# Side-chain swaps in a minibinder against a Staphylococcus DUF3969 family protein

Target, a DUF3969 family protein from Staphylococcus: MIAFENKLEIEKFSLITIYGLFKQVNLGLISIENAERMFFSPYIMGELKKYNVRQDIIDLVHEGTELEDFEAFNISVEKETDRLIKQTEKLLLEYKNVEFTEEKLTEFIIKKEISPE

Starting minibinder: NGDDEEEEKMELMMGGLQNAYAGATQTIQAYEENPGDEEALEIAREIQREALQMIQQLKRAMQ

Predicted starting complex, target first:
Amino acid sequence: MIAFENKLEIEKFSLITIYGLFKQVNLGLISIENAERMFFSPYIMGELKKYNVRQDIIDLVHEGTELEDFEAFNISVEKETDRLIKQTEKLLLEYKNVEFTEEKLTEFIIKKEISPE
Amino acid sequence: NGDDEEEEKMELMMGGLQNAYAGATQTIQAYEENPGDEEALEIAREIQREALQMIQQLKRAMQ
């Protein structure tokens, strides 16, 4: 129950982040290395697996980790990110009605005051 | 040190949301110059709105 509630919000947040990183790499506005530091890493894939995130979302992160291979072999990163953006958009449509819980965001965002002794 | 870890997580989330907002904005601008994929435009508008909302919530928490 707890994992299920976080799962949908984690999935939607991940897709939003993946969308933005693919777009900015596609436009040449961030490097592939920066995108890897932000989200396209085996560490993030492991975290998503811990929350039982859908495999096709984890697969998008994995595709992001492979972009540097395309660049190294002079394969069009622009063309590949165009394809990956379309895949990400298709998945985002499934989350159109998922809302981020304002109560949870507020709890994370607003730090509780710590009473000193 | 628990507080430092939460702040670092919030900064990573902020970075991801800012990139999503920028990417969505650029998609909307590209559609205005060369209309074509209405479904992609609708998605970009949704992402722009939701990313901005979450950015504003995170900024308040980080102050």

All structures and binding outcomes here come from computation, and none has been measured.

## Helix 2 and the start of helix 1

The first mutant carries binder swaps E50→L and Q57→E. In the starting baseline, E50 forms a salt bridge with target K12, while Q57 grazes target E102 and L105. Binding drops sharply, per model. No reliable complex emerges, so any cause is an inference: leucine cannot pair with the lysine, and E57 may repel target E102.

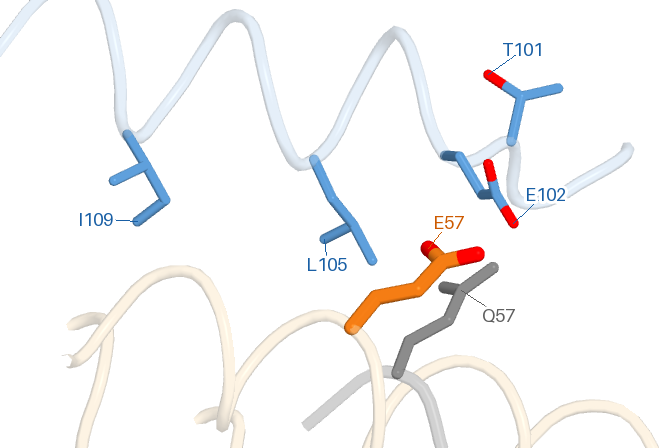
Q57→E beside target E102 and L105, with the old side chain gray, the new one orange and target residues blue. The close-ups each come from a single predicted structure, whose polar contacts are dashed; the discussion ignores those that don't recur across predictions.

Binder swaps E7→P and R60→F replace residues with no lasting hold on the target. Checked in silico, the pair looks like a wash. Neither new side chain finds a partner, which probably explains the indifference, and the baseline stays.

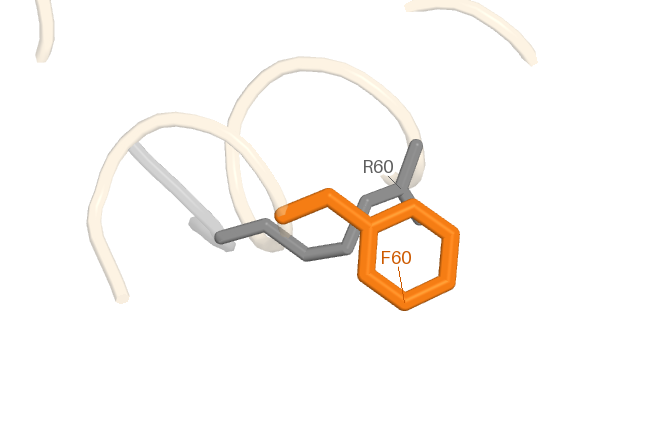
R60→F, with no target residue near enough to draw.

L58→A shortens a binder leucine that rests against target I109. Predicted affinity is lower than the baseline's. Alanine hardly reaches the isoleucine, and although binder Q57 settles against target L105, that apparently cannot replace the lost hydrophobic contact. L58 stays.

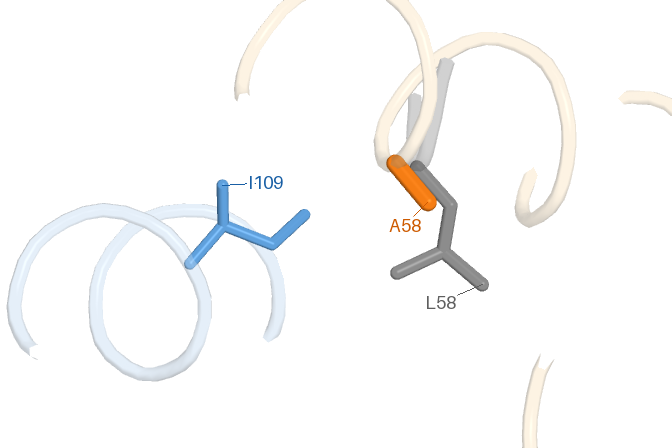
L58→A beside target I109.

E50→W and Q53→Y put two aromatics on binder helix 2, where E50 pairs with target K12 and Q53 has no regular partner. With both applied, binding is expected to weaken. W50 lies against target K12, I16, E99 and F100, and Y53 meets target E102. Binder M13 also gains target F108, and binder N19 a hydrogen bond to target Q24. The salt bridge may be worth more than all this added contact, though the swaps are not separated. Neither is kept.

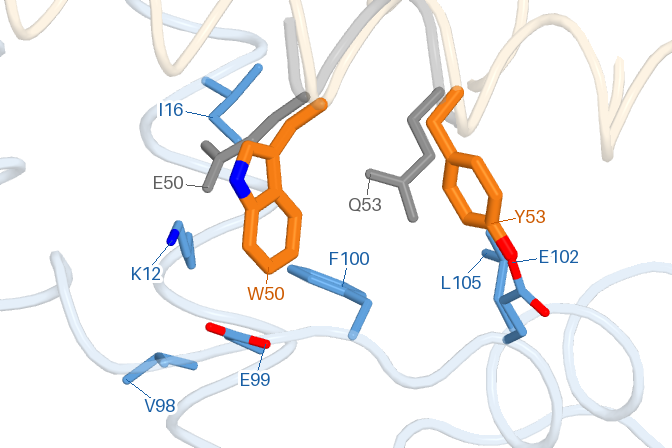
E50→W and Q53→Y among target K12, I16, E99, F100 and E102.

G15→Y and A44→L enlarge two small binder residues that just brush target M38 and Y19, respectively. This mutant is predicted to bind far worse and is set aside. It cannot be placed on the target with confidence. One or both sites may lack room for a large side chain.

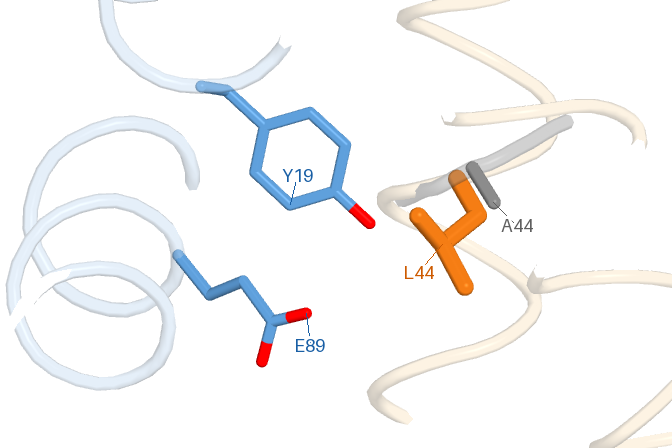
A44→L near target Y19 and E89.

## The loop and its flanking helices

E39→M replaces a binder glutamate lying against target L93, early in helix 2. Binding holds steady, per model. Methionine only skims that leucine, while binder Q57 picks up target L105. A more hydrophobic side chain seems to offer little here, and E39 stays.

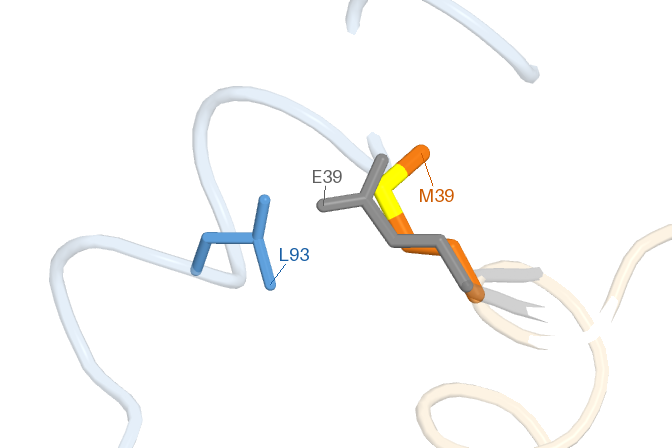
E39→M beside target L93.

Binder swaps M13→A and E50→Y remove a methionine touching target F13 and the acid paired with target K12. In silico, this looks like a downgrade, and neither is kept. There is no dependable bound structure to inspect. Lost hydrophobic contact and lost charge pairing are both plausible causes.

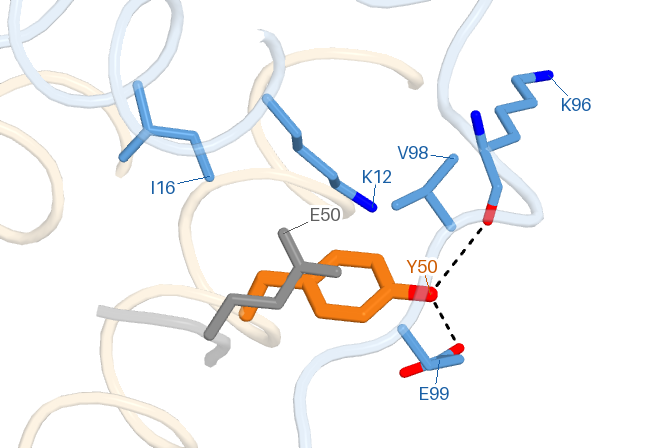
E50→Y near target K12, I16 and E99.

D37→E lengthens a binder loop acid that sits near the similarly charged target E89, and A61→T alters a binder residue with no stable contact. Modelled affinity comes out below the baseline's. E37 has no steady partner, and T61 reaches target I109. Both changes sound harmless or helpful, so the contacts do not explain the result. The baseline stands.

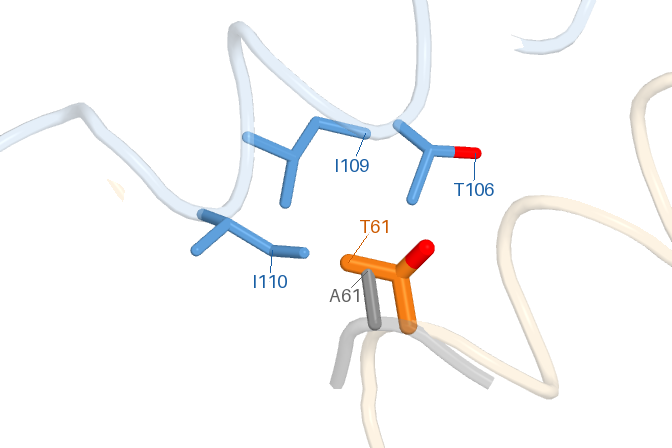
A61→T near target T106, I109 and I110.

## The middle of helix 1 and the helix ends

The next mutant combines binder swaps N19→H and A61→L. N19 lies against target L21 and Q24, while A61 has no consistent partner. With these applied, binding is expected to strengthen, and the mutant becomes the baseline. H19 keeps both neighbours, adds target I30 and M38, and hydrogen-bonds to target Q24. L61 covers target L105 and T106. Elsewhere, binder K9 bonds to the backbone of target F108, binder M13 meets that same residue, and binder L12 reaches target I44. Both larger side chains plausibly fill unused space.

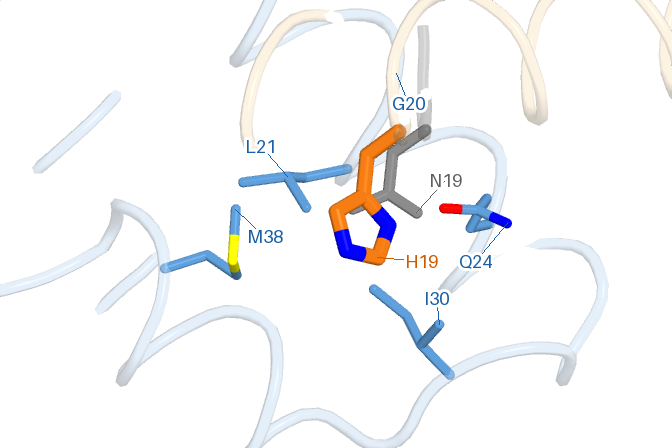
N19→H among target G20, L21, Q24, I30 and M38.

T27→M replaces a binder threonine that both touches and hydrogen-bonds to target K23. The mutant binds far worse, by prediction, and yields no trustworthy arrangement of the two chains. Methionine is longer and has no hydroxyl, so the site probably needs a small hydrogen-bonding group. T27 stays.

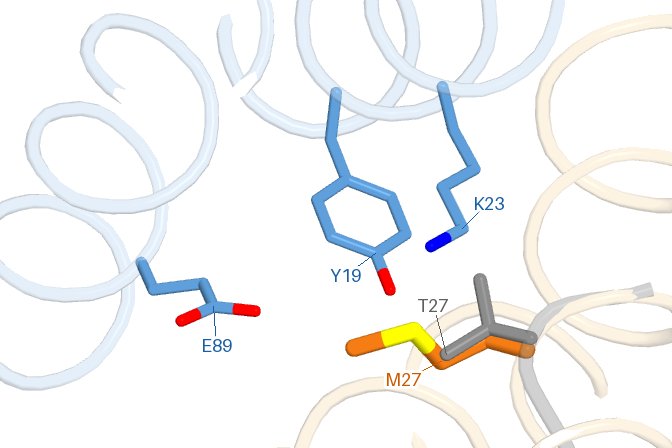
T27→M near target Y19, K23 and E89.

Q57→A trims a binder glutamine that leans on target E102 and L105. Binding rises, per model, and the swap joins the baseline. Alanine still touches target E102, while binder M13 and L58 now reach target L105. Removing a flexible polar chain may let these hydrophobic neighbours close in.

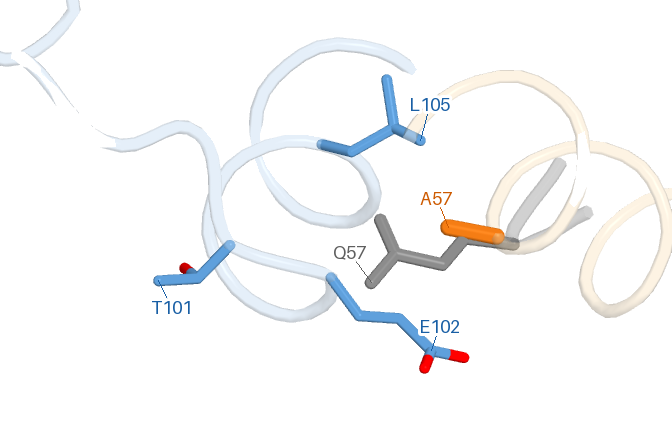
Q57→A beside target T101, E102 and L105.

L61→A takes away the binder leucine covering target L105 and T106. The computed result looks like a downgrade. Alanine scarcely reaches target T106, binder E6 and K9 lose target I109, and K9 also loses its bond to the target F108 backbone. This reversal isolates a contribution from L61, which may steady the adjacent start of helix 1. The leucine is retained.

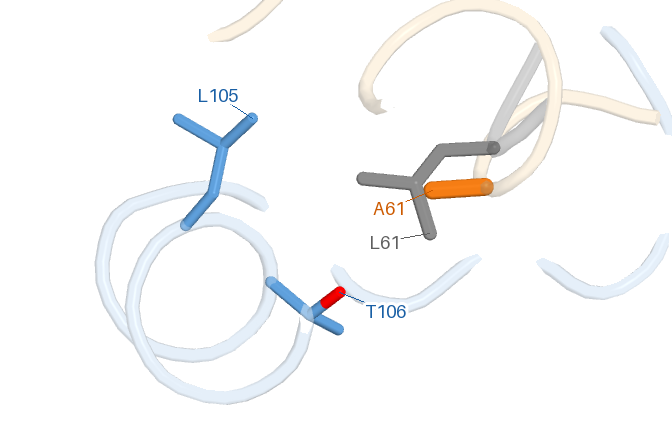
L61→A beside target L105 and T106.

Binder swaps A22→L and R60→A come together. A22 grazes target Q24, and in this baseline R60 forms a salt bridge with target E102. Predicted affinity is far lower, so both are dropped. L22 gains no firmer contact, A60 loses the bridge, and binder L58 slips off target L105. The missing charge pair is a likely cause, but added bulk at position 22 may share the blame.

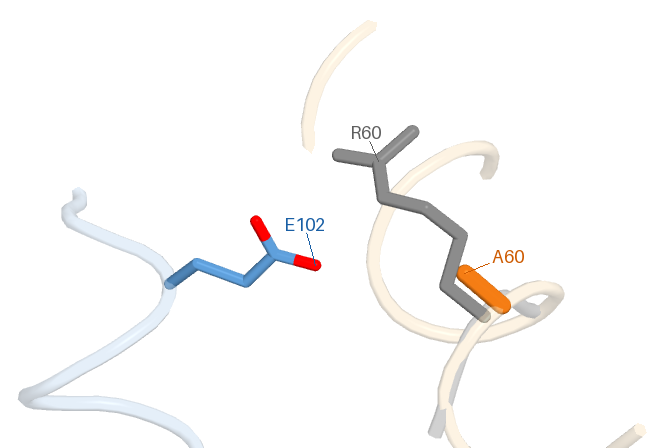
R60→A beside target E102.

## Along the binding face of helix 2

I43→V and E50→D each shorten a binder side chain by one carbon. I43 touches target E89 and L93, and E50 pairs with target K12. With both in place, modelled binding strengthens, giving a new baseline. V43 keeps its neighbours and adds target L92, D50 preserves the salt bridge, and binder H19 gains target G20. Against that, binder D37 and E39 approach the negative target E89, and binder L12 and M13 lose target I44 and L105, respectively. The helix may seat more closely, though neither swap can be credited alone.

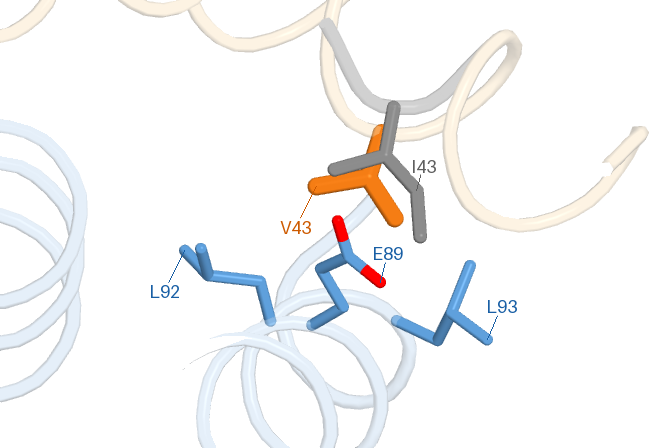
I43→V among target E89, L92 and L93.

R60→Y exchanges the binder arginine paired with target E102 for a neutral ring. Binding drops, per model. Tyrosine makes only glancing contact with the glutamate. Binder E6 meets target E113 and binder E39 moves clear of target E89, but these shifts apparently do not offset the lost salt bridge. R60 stays.

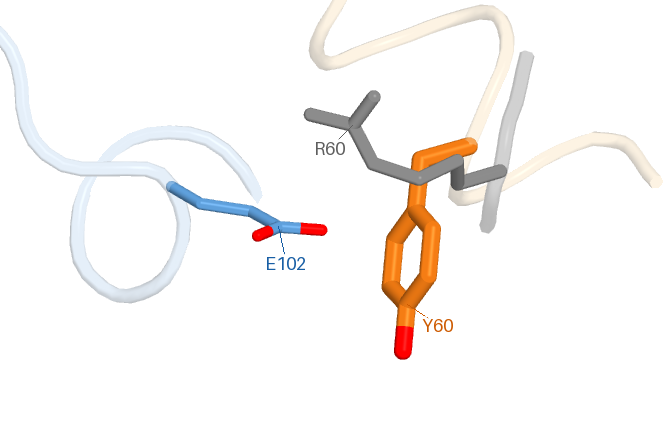
R60→Y beside target E102.

M54→L changes a binder methionine nestled against target I16 and F100. Checked in silico, it looks like an upgrade and is carried forward. Leucine keeps target F100 and trades target I16 for L105, while binder D50 also comes against target F100. The less flexible leucine may fit this hydrophobic patch more neatly.

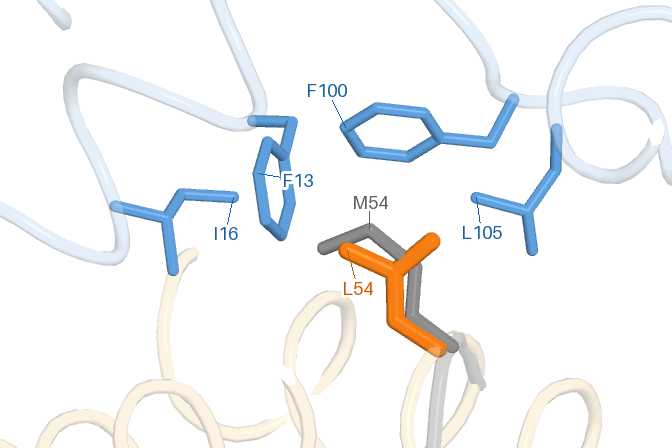
M54→L among target F13, I16, F100 and L105.

Binder swaps M10→K and L54→I alter two hydrophobic contacts: M10 with target I109 and I110, and L54 with target F100 and L105. Computed affinity is far below the baseline's, and neither is kept. I54 has the same partners as leucine, but K10 holds only target I110, which binder E6 loses. A charge on this nonpolar surface is the more visible suspect, although isoleucine's branching near the backbone could also hurt.

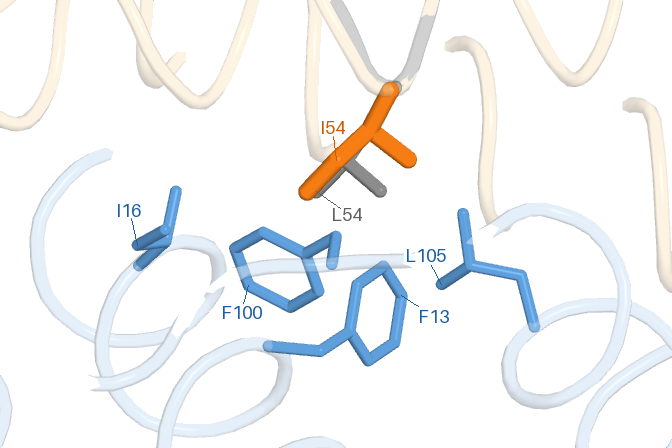
L54→I among target F13, I16, F100 and L105.

V43→Y puts a large ring where the binder's valine meets target E89, L92 and L93. The mutant is predicted to bind far worse, so V43 stays. Tyrosine loses target L92. Binder D37 moves away from target E89 but gives up a salt bridge with target K86, and binder E6 loses target I110. The ring probably pushes the binder out of its seat.

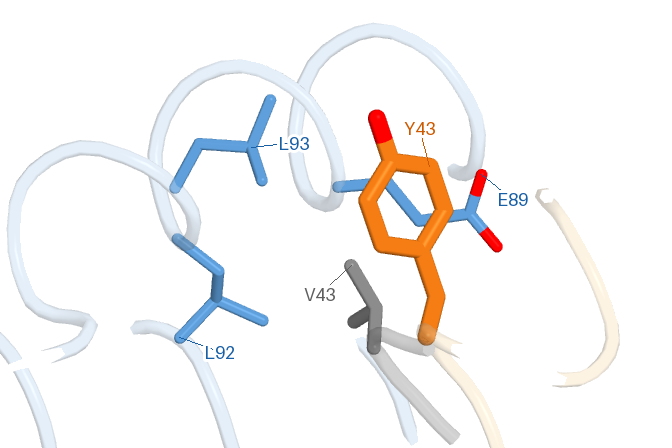
V43→Y among target E89, L92 and L93.

## The whole interface

The best design carries N19→H, I43→V, E50→D, M54→L, Q57→A and A61→L, and is predicted to bind far better than the start.

Final minibinder: NGDDEEEEKMELMMGGLQHAYAGATQTIQAYEENPGDEEALEVAREIQRDALQLIQALKRLMQ

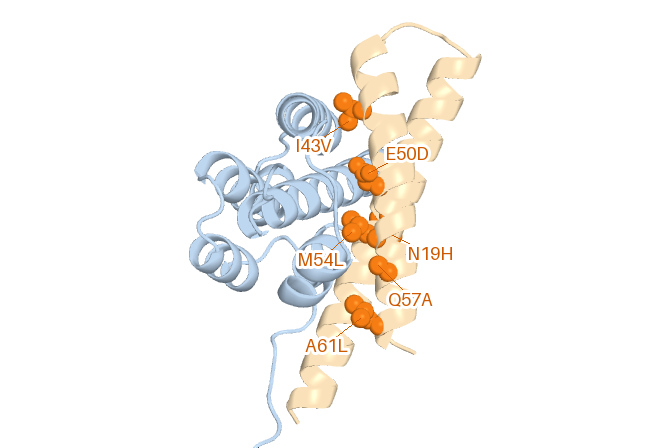
The final complex, with the target pale blue, the binder pale orange and side chains that differ from the start as orange spheres.

The predictions favor a hydrophobic face spread over both binder helices. Binder M10, M13, L17 and A20 cover target F13, I16 and the F108 to I110 stretch. Binder V43 and I47 meet the patch around target Y19, L92 and L93. Leucines at binder positions 54, 58 and 61, each supported by a single swap, cover target F100, L105, T106 and I109. Among them, position 57 does better as alanine than as glutamine.

Around this face, the predictions favor matched polar groups on the binder: an acid at 50 for target K12, arginine at 60 for target E102, and threonine at 27 to hydrogen-bond with target Y19 and K23. Histidine at 19 appears to suit the site around target Q24, though it is never tested alone. R60 seems to matter only once its salt bridge has formed, so a position that looks free in one baseline can be important in another.

The changes to avoid, by prediction, are trimming the leucines at 58 and 61, removing the charges paired with target K12 and E102, and adding bulk at binder positions 27 or 43. On the weaker evidence of paired swaps, the same goes for large residues at 15, 22 or 44, lysine at 10, isoleucine at 54 and an acid at 57.